# A nanobody interface on a Pedobacter LuxR-type protein

The target, an HTH luxR-type domain-containing protein from Pedobacter: MNEPGFQLSYFTRLKLSASEEWRWYSSSLKILARDAQNNVSHVLIYSFPMQLDANVKRKLERLQADQLFMLRHADRFDTLTSREREILQHQASGKTAQESADALFISEQTVKTHRKNIRAKLDSPSLPVLFQFARAFDLV

The starting binder, a 115-residue nanobody: EVQLVESGGGLVQAGESLRLSCAASGSLFIALDVGWYRQPPGKQREGVAAIALFAGAEYAESVKGRFAISKANAKNTVYLQMNSLRPEDTAVYYCKVIDLNGNYWGQGTQVTVSS

The predicted pose of the binder on its target:
Amino acid sequence: MNEPGFQLSYFTRLKLSASEEWRWYSSSLKILARDAQNNVSHVLIYSFPMQLDANVKRKLERLQADQLFMLRHADRFDTLTSREREILQHQASGKTAQESADALFISEQTVKTHRKNIRAKLDSPSLPVLFQFARAFDLV
Amino acid sequence: EVQLVESGGGLVQAGESLRLSCAASGSLFIALDVGWYRQPPGKQREGVAAIALFAGAEYAESVKGRFAISKANAKNTVYLQMNSLRPEDTAVYYCKVIDLNGNYWGQGTQVTVSS
Repeated sequence: MNEPGFQLSYFTRLKLSASEEWRWYSSSLKILARDAQNNVSHVLIYSFPMQLDANVKRKLERLQADQLFMLRHADRFDTLTSREREILQHQASGKTAQESADALFISEQTVKTHRKNIRAKLDSPSLPVLFQFARAFDLV
Repeated sequence: EVQLVESGGGLVQAGESLRLSCAASGSLFIALDVGWYRQPPGKQREGVAAIALFAGAEYAESVKGRFAISKANAKNTVYLQMNSLRPEDTAVYYCKVIDLNGNYWGQGTQVTVSS
């Protein structure tokens, strides 16, 4: 059930006319109303332009990529248990399976089983993609 | 309830083109992301192309320059133009829509590219 007052904040690039450069905007989407079937019927979207230097623009491109990744993979990520998220956090932070096992007070083999289950749930991602899950969903 | 229906698949020879369509039956409210995914034989489903509300079109490296995604909002339809097809493009192609009211997948359409 989506709660009243749900709000999604994101960064986007827009070009207001063909003669203008692309600009970054800070945008928010807020749910205002739902119909009788609990479907979203009204939203408010508002955007504010941002003044950014080149270093900040590159960082914002990374943040937009992470937000987009989160949007596209939330349904898979939501299948992870709390323990699996802890183990993913450990793996993305550079812990070995033994170090993760020690931190969680479980066997190394149990950690390896959880790692296998995590990869299955996340559609067997490459190592860089697995790390992107951890970053985009704020585990690290 | 929204249902997505893909069409336009088939058997073609290498180097030919196909255009896939994905039409939504029912009401989408705000499609935050629309995209095409494919599952090659014996492999896992992989992303092909997508358009997000707050970003432009993105493509897998293996299809850049050959495929083009577009959408017709008035028709609730998303398209995938596939040019210069190769045998490795053989897969079941699925469309996916992330809407404020839910994530939806199509049933898939087979694309087979022969030498």

The target site spans a helical face (Q64, L68, L71, R72, D75), strands (L8, Y10, T12, L29, I31, R34) and loops (F6, N39, V40). Numbering is sequential along each chain, with no antibody scheme. All structures and effects on binding are computed estimates, untested by experiment.

Each mutant is made from, and compared with, the parent, meaning the best design so far. Below, residues belong to the binder unless marked as the target's.

## The target's loop and helical face

Q: Pick the word for F29Q's predicted binding: stronger or weaker?

A: Stronger. In CDR1, F29 rests against target V40, S41 and V43. Glutamine still touches target V40 and adds hydrogen bonds to its backbone and to target N39, while N101 in CDR3 loses its contacts there. An amide probably suits this loop because it pairs with polar groups that a phenyl ring cannot satisfy. This mutant becomes the parent.

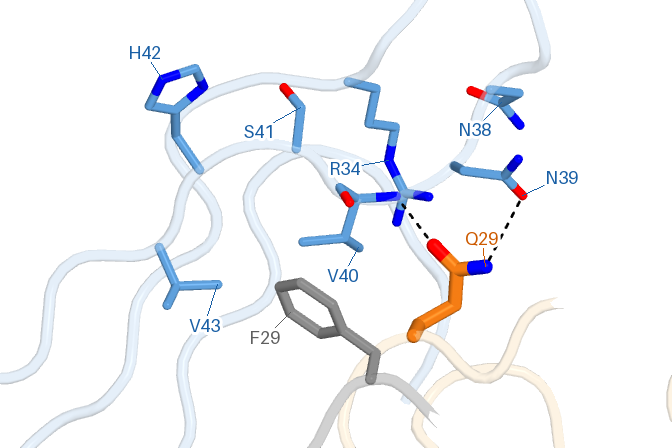
F29Q beside target N39, V40, S41 and V43, with the old side chain gray, the new one orange and target residues blue. Throughout, dashed lines are the polar contacts of just the one model drawn; the description keeps to bonds found in a majority of the models.

Q: Is L32F/A55L predicted to strengthen or weaken binding?

A: To weaken it greatly. F32 in CDR1 keeps leucine's contact with target L71 and adds target L8. Position 55 in CDR2 moves from target L68 to Q64, and neighboring F54 loses target Q67, L68 and a backbone hydrogen bond to Q64. The added bulk may displace CDR2, though neither change is tested alone.

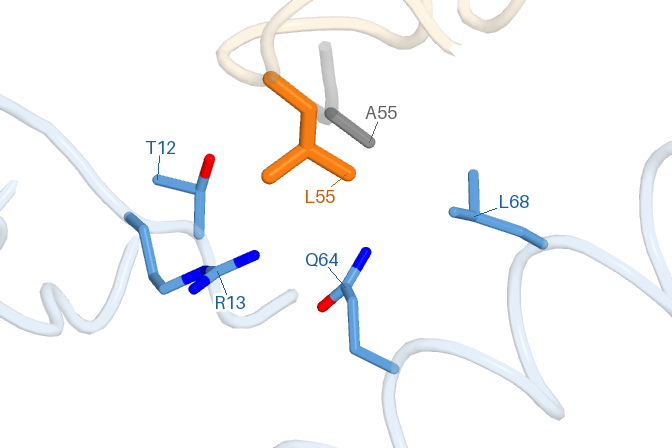
A55L with target T12, R13, Q64 and L68.

Q: Which better describes Q29S/D99T as modeled: a stronger binder than the parent, or a weaker one?

A: Neither; it is about equal, and the parent stays. Serine gives up Q29's bonds to target N39 and V40, while position 99 in CDR3 goes from grazing target M1 to no lasting contact. N101 regains its hydrogen bond to the target V40 backbone, which may offset the loss.

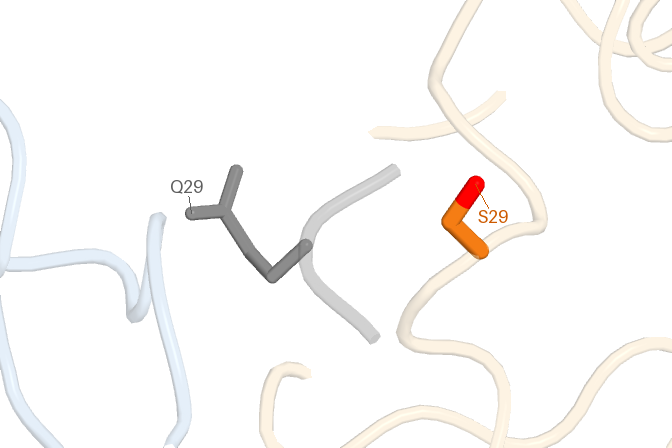
Q29S, with the old binder laid onto the new pose and no target residue near enough to draw.

Q: Stronger or weaker: what is the prediction for N103R?

A: Neither; about equal. N103 in CDR3 only brushes target D75. Arginine lies against that residue and hydrogen-bonds to the target L71 backbone, and N101 returns to the target loop. The contacts do not explain why these additions bring no clear gain. The change is dropped.

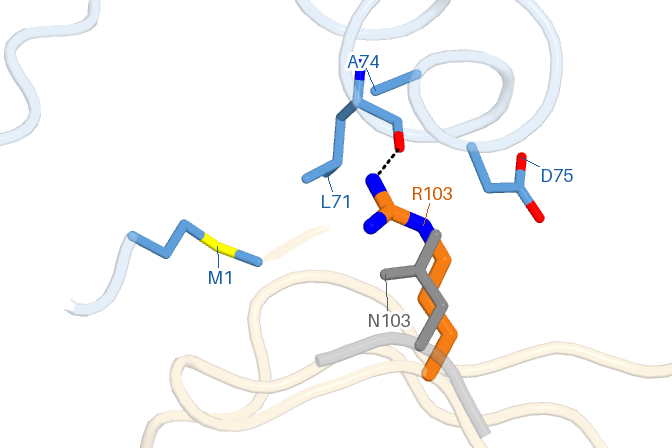
N103R with target M1, L71, A74 and D75.

## CDR2 and its CDR1 neighbors

Q: Is F54W/E58R expected to strengthen or weaken binding?

A: To weaken it sharply, leaving no reliable bound arrangement. In the parent's CDR2, F54 nestles among target Y10, Q64, Q67, L68 and L71, and E58 forms a salt bridge with target R72. Tryptophan may be too large, and arginine would bring like charges together. Either could be responsible.

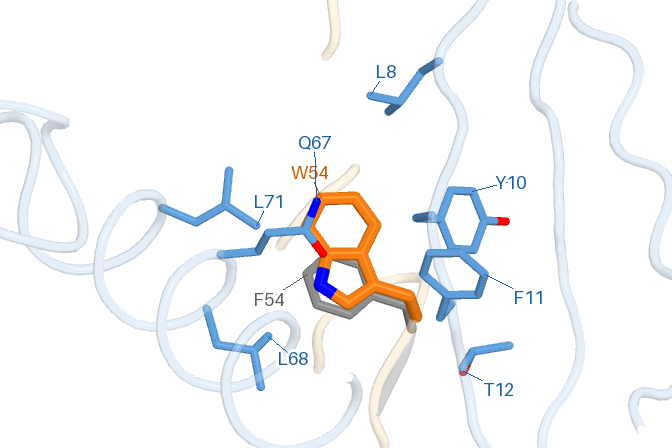
F54W with target Y10, T12, Q67, L68 and L71.

Q: Does I30S/F54P come out as a stronger or a weaker predicted binder than the parent?

A: A far weaker one, which cannot be placed on the target with confidence. The parent's I30, in CDR1, touches target L29 and V43, and F54 makes backbone hydrogen bonds to target T12 and Q64. Serine offers less nonpolar surface, while proline lacks both the aromatic ring and a backbone NH, so both loops may lose their grip.

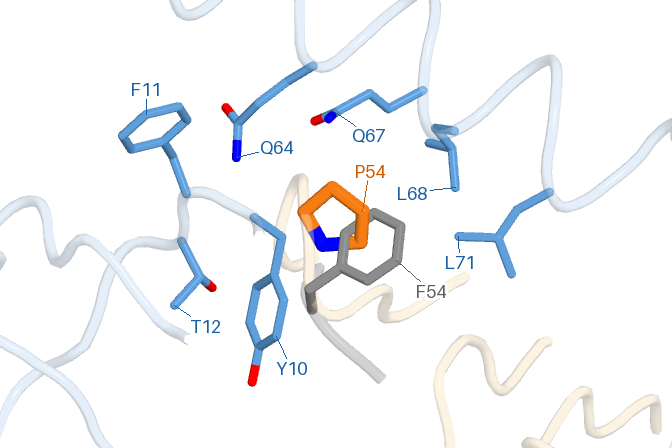
F54P with target Y10, T12, Q64, L68 and L71.

Q: Which word fits D33Y's computed binding: stronger or weaker?

A: Weaker. Tyrosine at this CDR1 position still contacts target L71 and R72 but cannot replace aspartate's salt bridge to the arginine. L32 also loses target L71, and K96 loses its bond to the target R72 backbone. New framework hydrogen bonds do not make up the difference, suggesting that the charge pair matters.

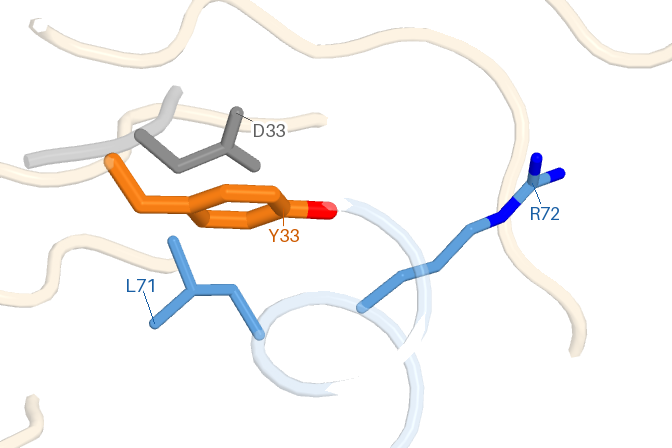
D33Y with target L71 and R72.

Q: Is A52N/A55G predicted to tighten or loosen binding?

A: To loosen it. In CDR2, N52 settles against target L68, which A52 only skims, but G55 loses alanine's contact with that leucine. F54 loses target Q67 and its backbone bond to target Q64. A more flexible glycine or a bulkier asparagine could unsettle the loop.

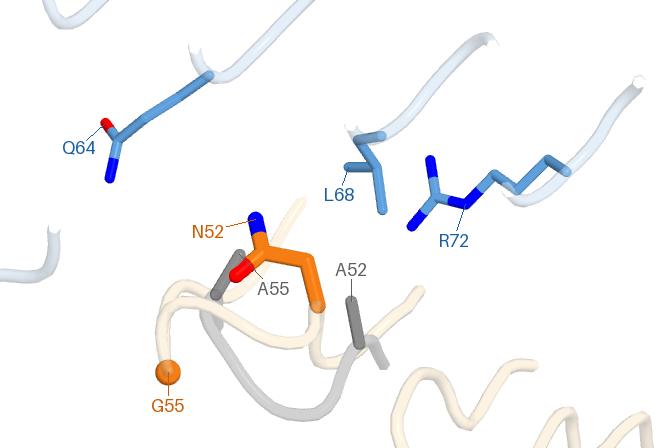
A52N/A55G with target Q64, L68 and R72.

Q: Is A52W/F54Y modeled as a stronger binder than the parent, or a weaker one?

A: A weaker one. W52 reaches target Y10, L68 and L71, all former partners of F54, while Y54 moves to target I45 and loses the backbone hydrogen bonds. Tryptophan appears to take over the phenylalanine's place without reproducing all its interactions.

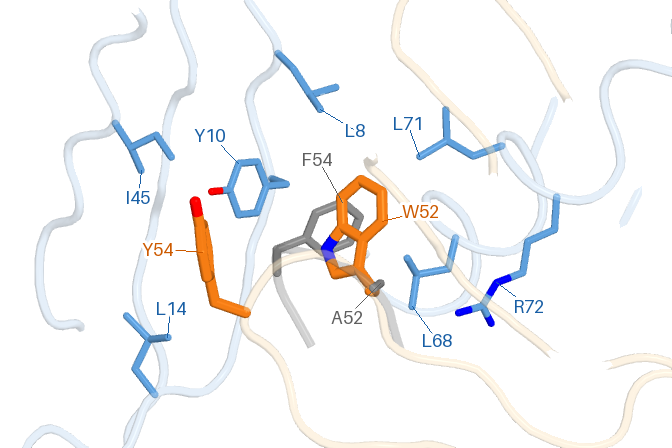
A52W/F54Y with target Y10, I45, L68 and L71, the old binder laid onto the new pose.

## CDR3 and the contacts along the strands and loops

Q: Choose a word for K96R/L100I's predicted binding: stronger or weaker?

A: Stronger. In CDR3, R96 keeps lysine's salt bridge to target D75 and hydrogen bond to the target R72 backbone. I100 touches only target F6, whereas leucine also reaches target M1 and I31. Arginine may offer better bonding geometry, but the contacts do not explain the gain or assign it to either change. Both pass into the new parent.

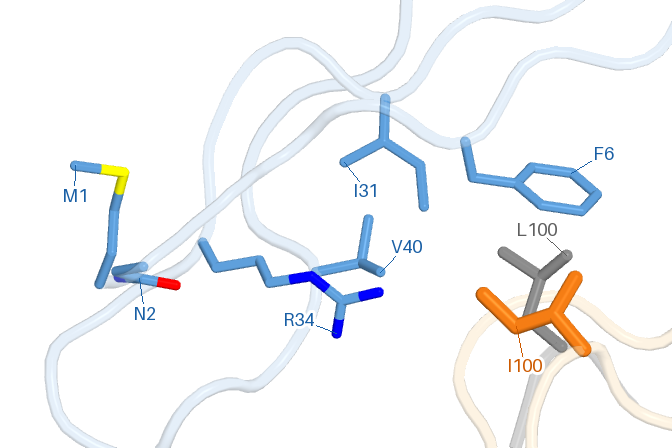
L100I with target M1, F6, I31 and V40.

Q: Is Q29L/A55L expected to strengthen or weaken binding?

A: To weaken it. Leucine at 29 lies against target V40 and S41 but cannot form glutamine's hydrogen bonds. L55 again trades target L68 for Q64, and F54 loses its packing against that glutamine. Both mutants containing A55L fare worse, which casts suspicion on it without isolating it.

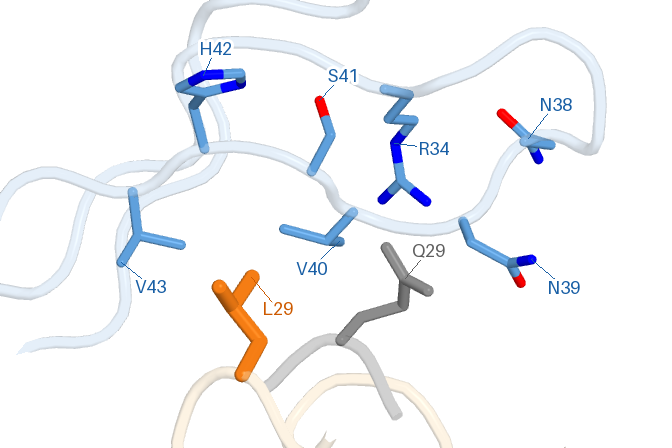
Q29L with target N39, V40 and S41.

Q: Which describes I51E/N101D in the prediction: a stronger binder than the parent, or a weaker one?

A: A stronger binder. N101 has no lasting contact in the parent, whereas D101 forms a salt bridge with target R34. In CDR2, E51 just grazes target R72, while I51 has no steady partner. F54 also gains target L8, and I100 gains target I31. The salt bridge is a plausible cause, though the changes are not separated. This mutant becomes the parent.

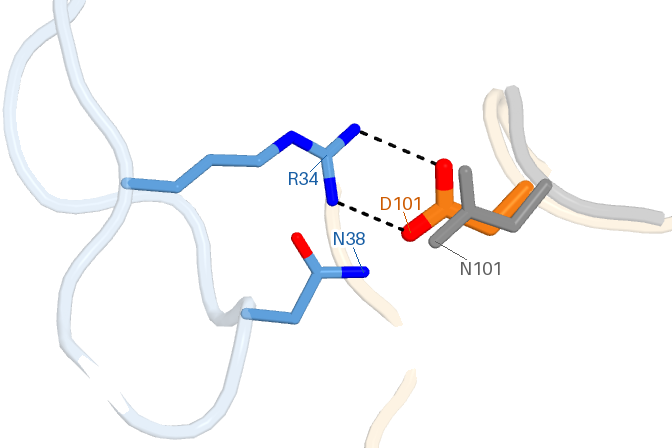
N101D with target R34 and N38.

Q: Stronger or weaker: how is R96K/I100Q computed to bind?

A: Weaker. Lysine here loses R96's bonds to target D75 and R72, although it makes both in earlier designs. Q100 keeps target F6 but loses target I31, and Q29 loses its hydrogen bonds to the target loop. A polar residue at 100 may suit this nonpolar patch poorly, so lysine alone cannot be blamed.

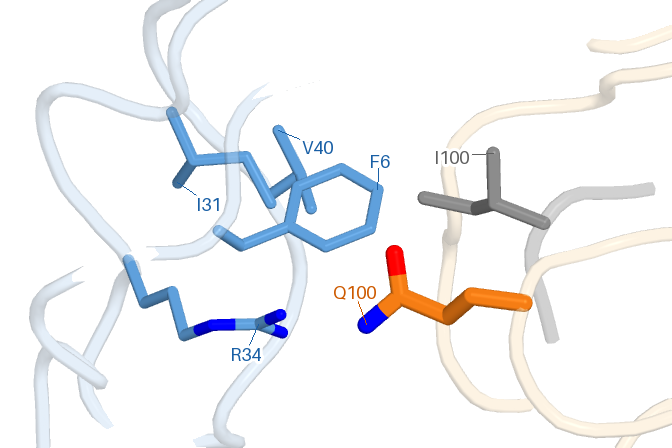
I100Q with target F6, I31, R34 and V40.

Q: Is Q29G predicted to strengthen or weaken binding?

A: To weaken it. Glycine loses the packing and hydrogen bonds at target N39 and V40, and I30 shifts from target L29 to V40. This single change supports a role for glutamine. The earlier serine mutant may be tolerated because N101 takes over the backbone bond, which D101 does not do here.

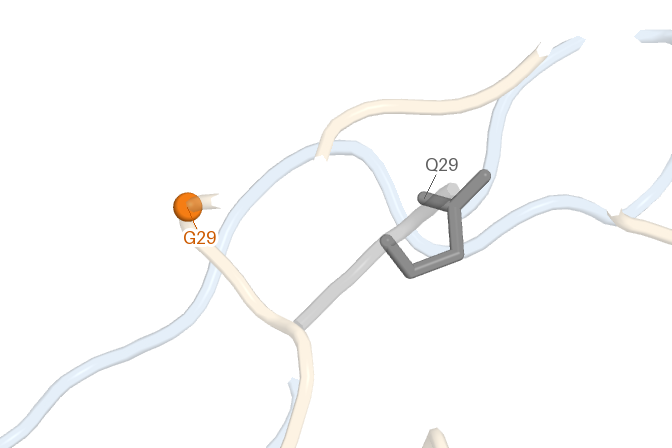
Q29G, with the old binder laid onto the new pose and no target residue within drawing range.

Q: Beside the parent, is I30G/R96I a stronger or a weaker predicted binder?

A: A much weaker one, with no dependable placement on the target. Glycine removes the side chain resting on target L29, and isoleucine cannot make R96's polar bonds to target D75 and R72. Two separate footholds probably go at once, and their shares are unknown.

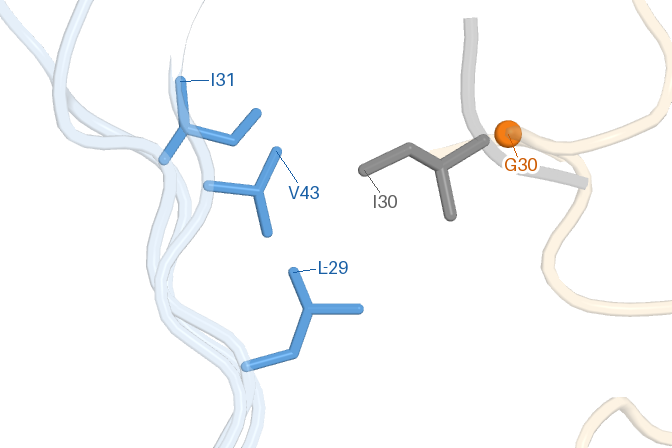
I30G with target L29, I31 and V43, the mutant laid onto the parent's pose.

Q: Pick the word for S27H/L53Y's modeled binding: stronger or weaker?

A: Neither; about equal. H27 in CDR1 sits against target N39, and Y53 in CDR2 against target Y10 and L29, all of which the smaller residues only brush. F54 loses target L71, perhaps canceling any benefit. The parent stays.

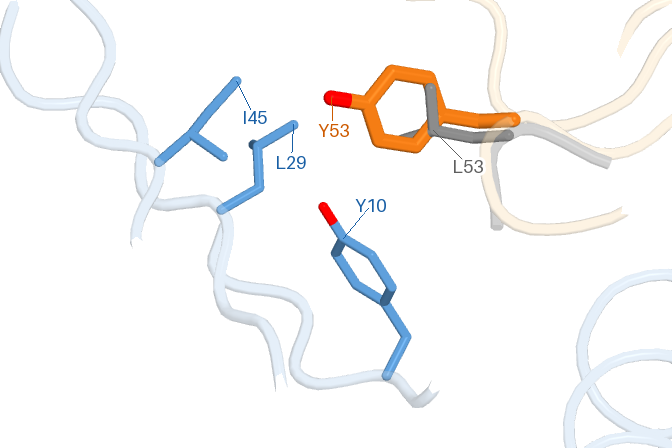
L53Y with target Y10, L29 and I45.

## The whole interface

The best design carries F29Q/I51E/K96R/L100I/N101D: EVQLVESGGGLVQAGESLRLSCAASGSLQIALDVGWYRQPPGKQREGVAAEALFAGAEYAESVKGRFAISKANAKNTVYLQMNSLRPEDTAVYYCRVIDIDGNYWGQGTQVTVSS

It is predicted to bind far better than the starting nanobody, with moderate confidence in the modeled interface.

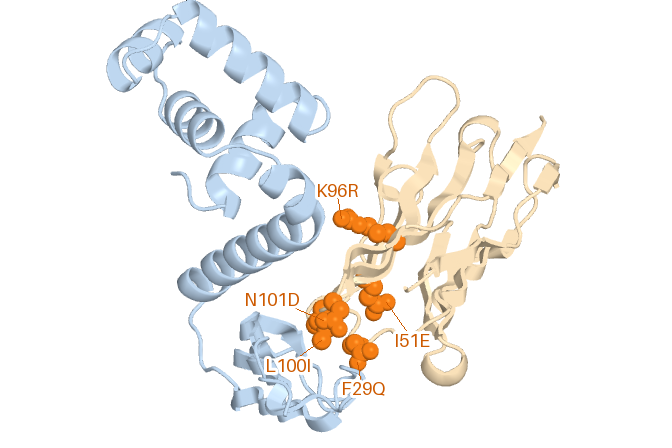
The final complex, with the target pale blue, the binder pale orange and side chains that differ from the start as orange spheres.

The predictions favor a nonpolar center: F54 against target Y10, L68 and L71 with its backbone bonds intact, small alanines at 52 and 55, and L32 and I98 beside target L71. Isoleucines at 30 and 100 cover target L29, F6 and I31.

Around that center, they favor matched polar partners: Q29 for the target N39 and V40 loop, acidic D33 and E58 for target R72, R96 for target D75, and D101 for target R34. Of these positions, only 29 and 33 are tested by single changes; the rest are inferred from contacts and paired changes.

The predictions discourage crowding or replacing F54, breaking the charge pairs, and stripping nonpolar side chains from 30 or 100. Larger residues at 27, 53 and 103 add contacts with no clear predicted gain.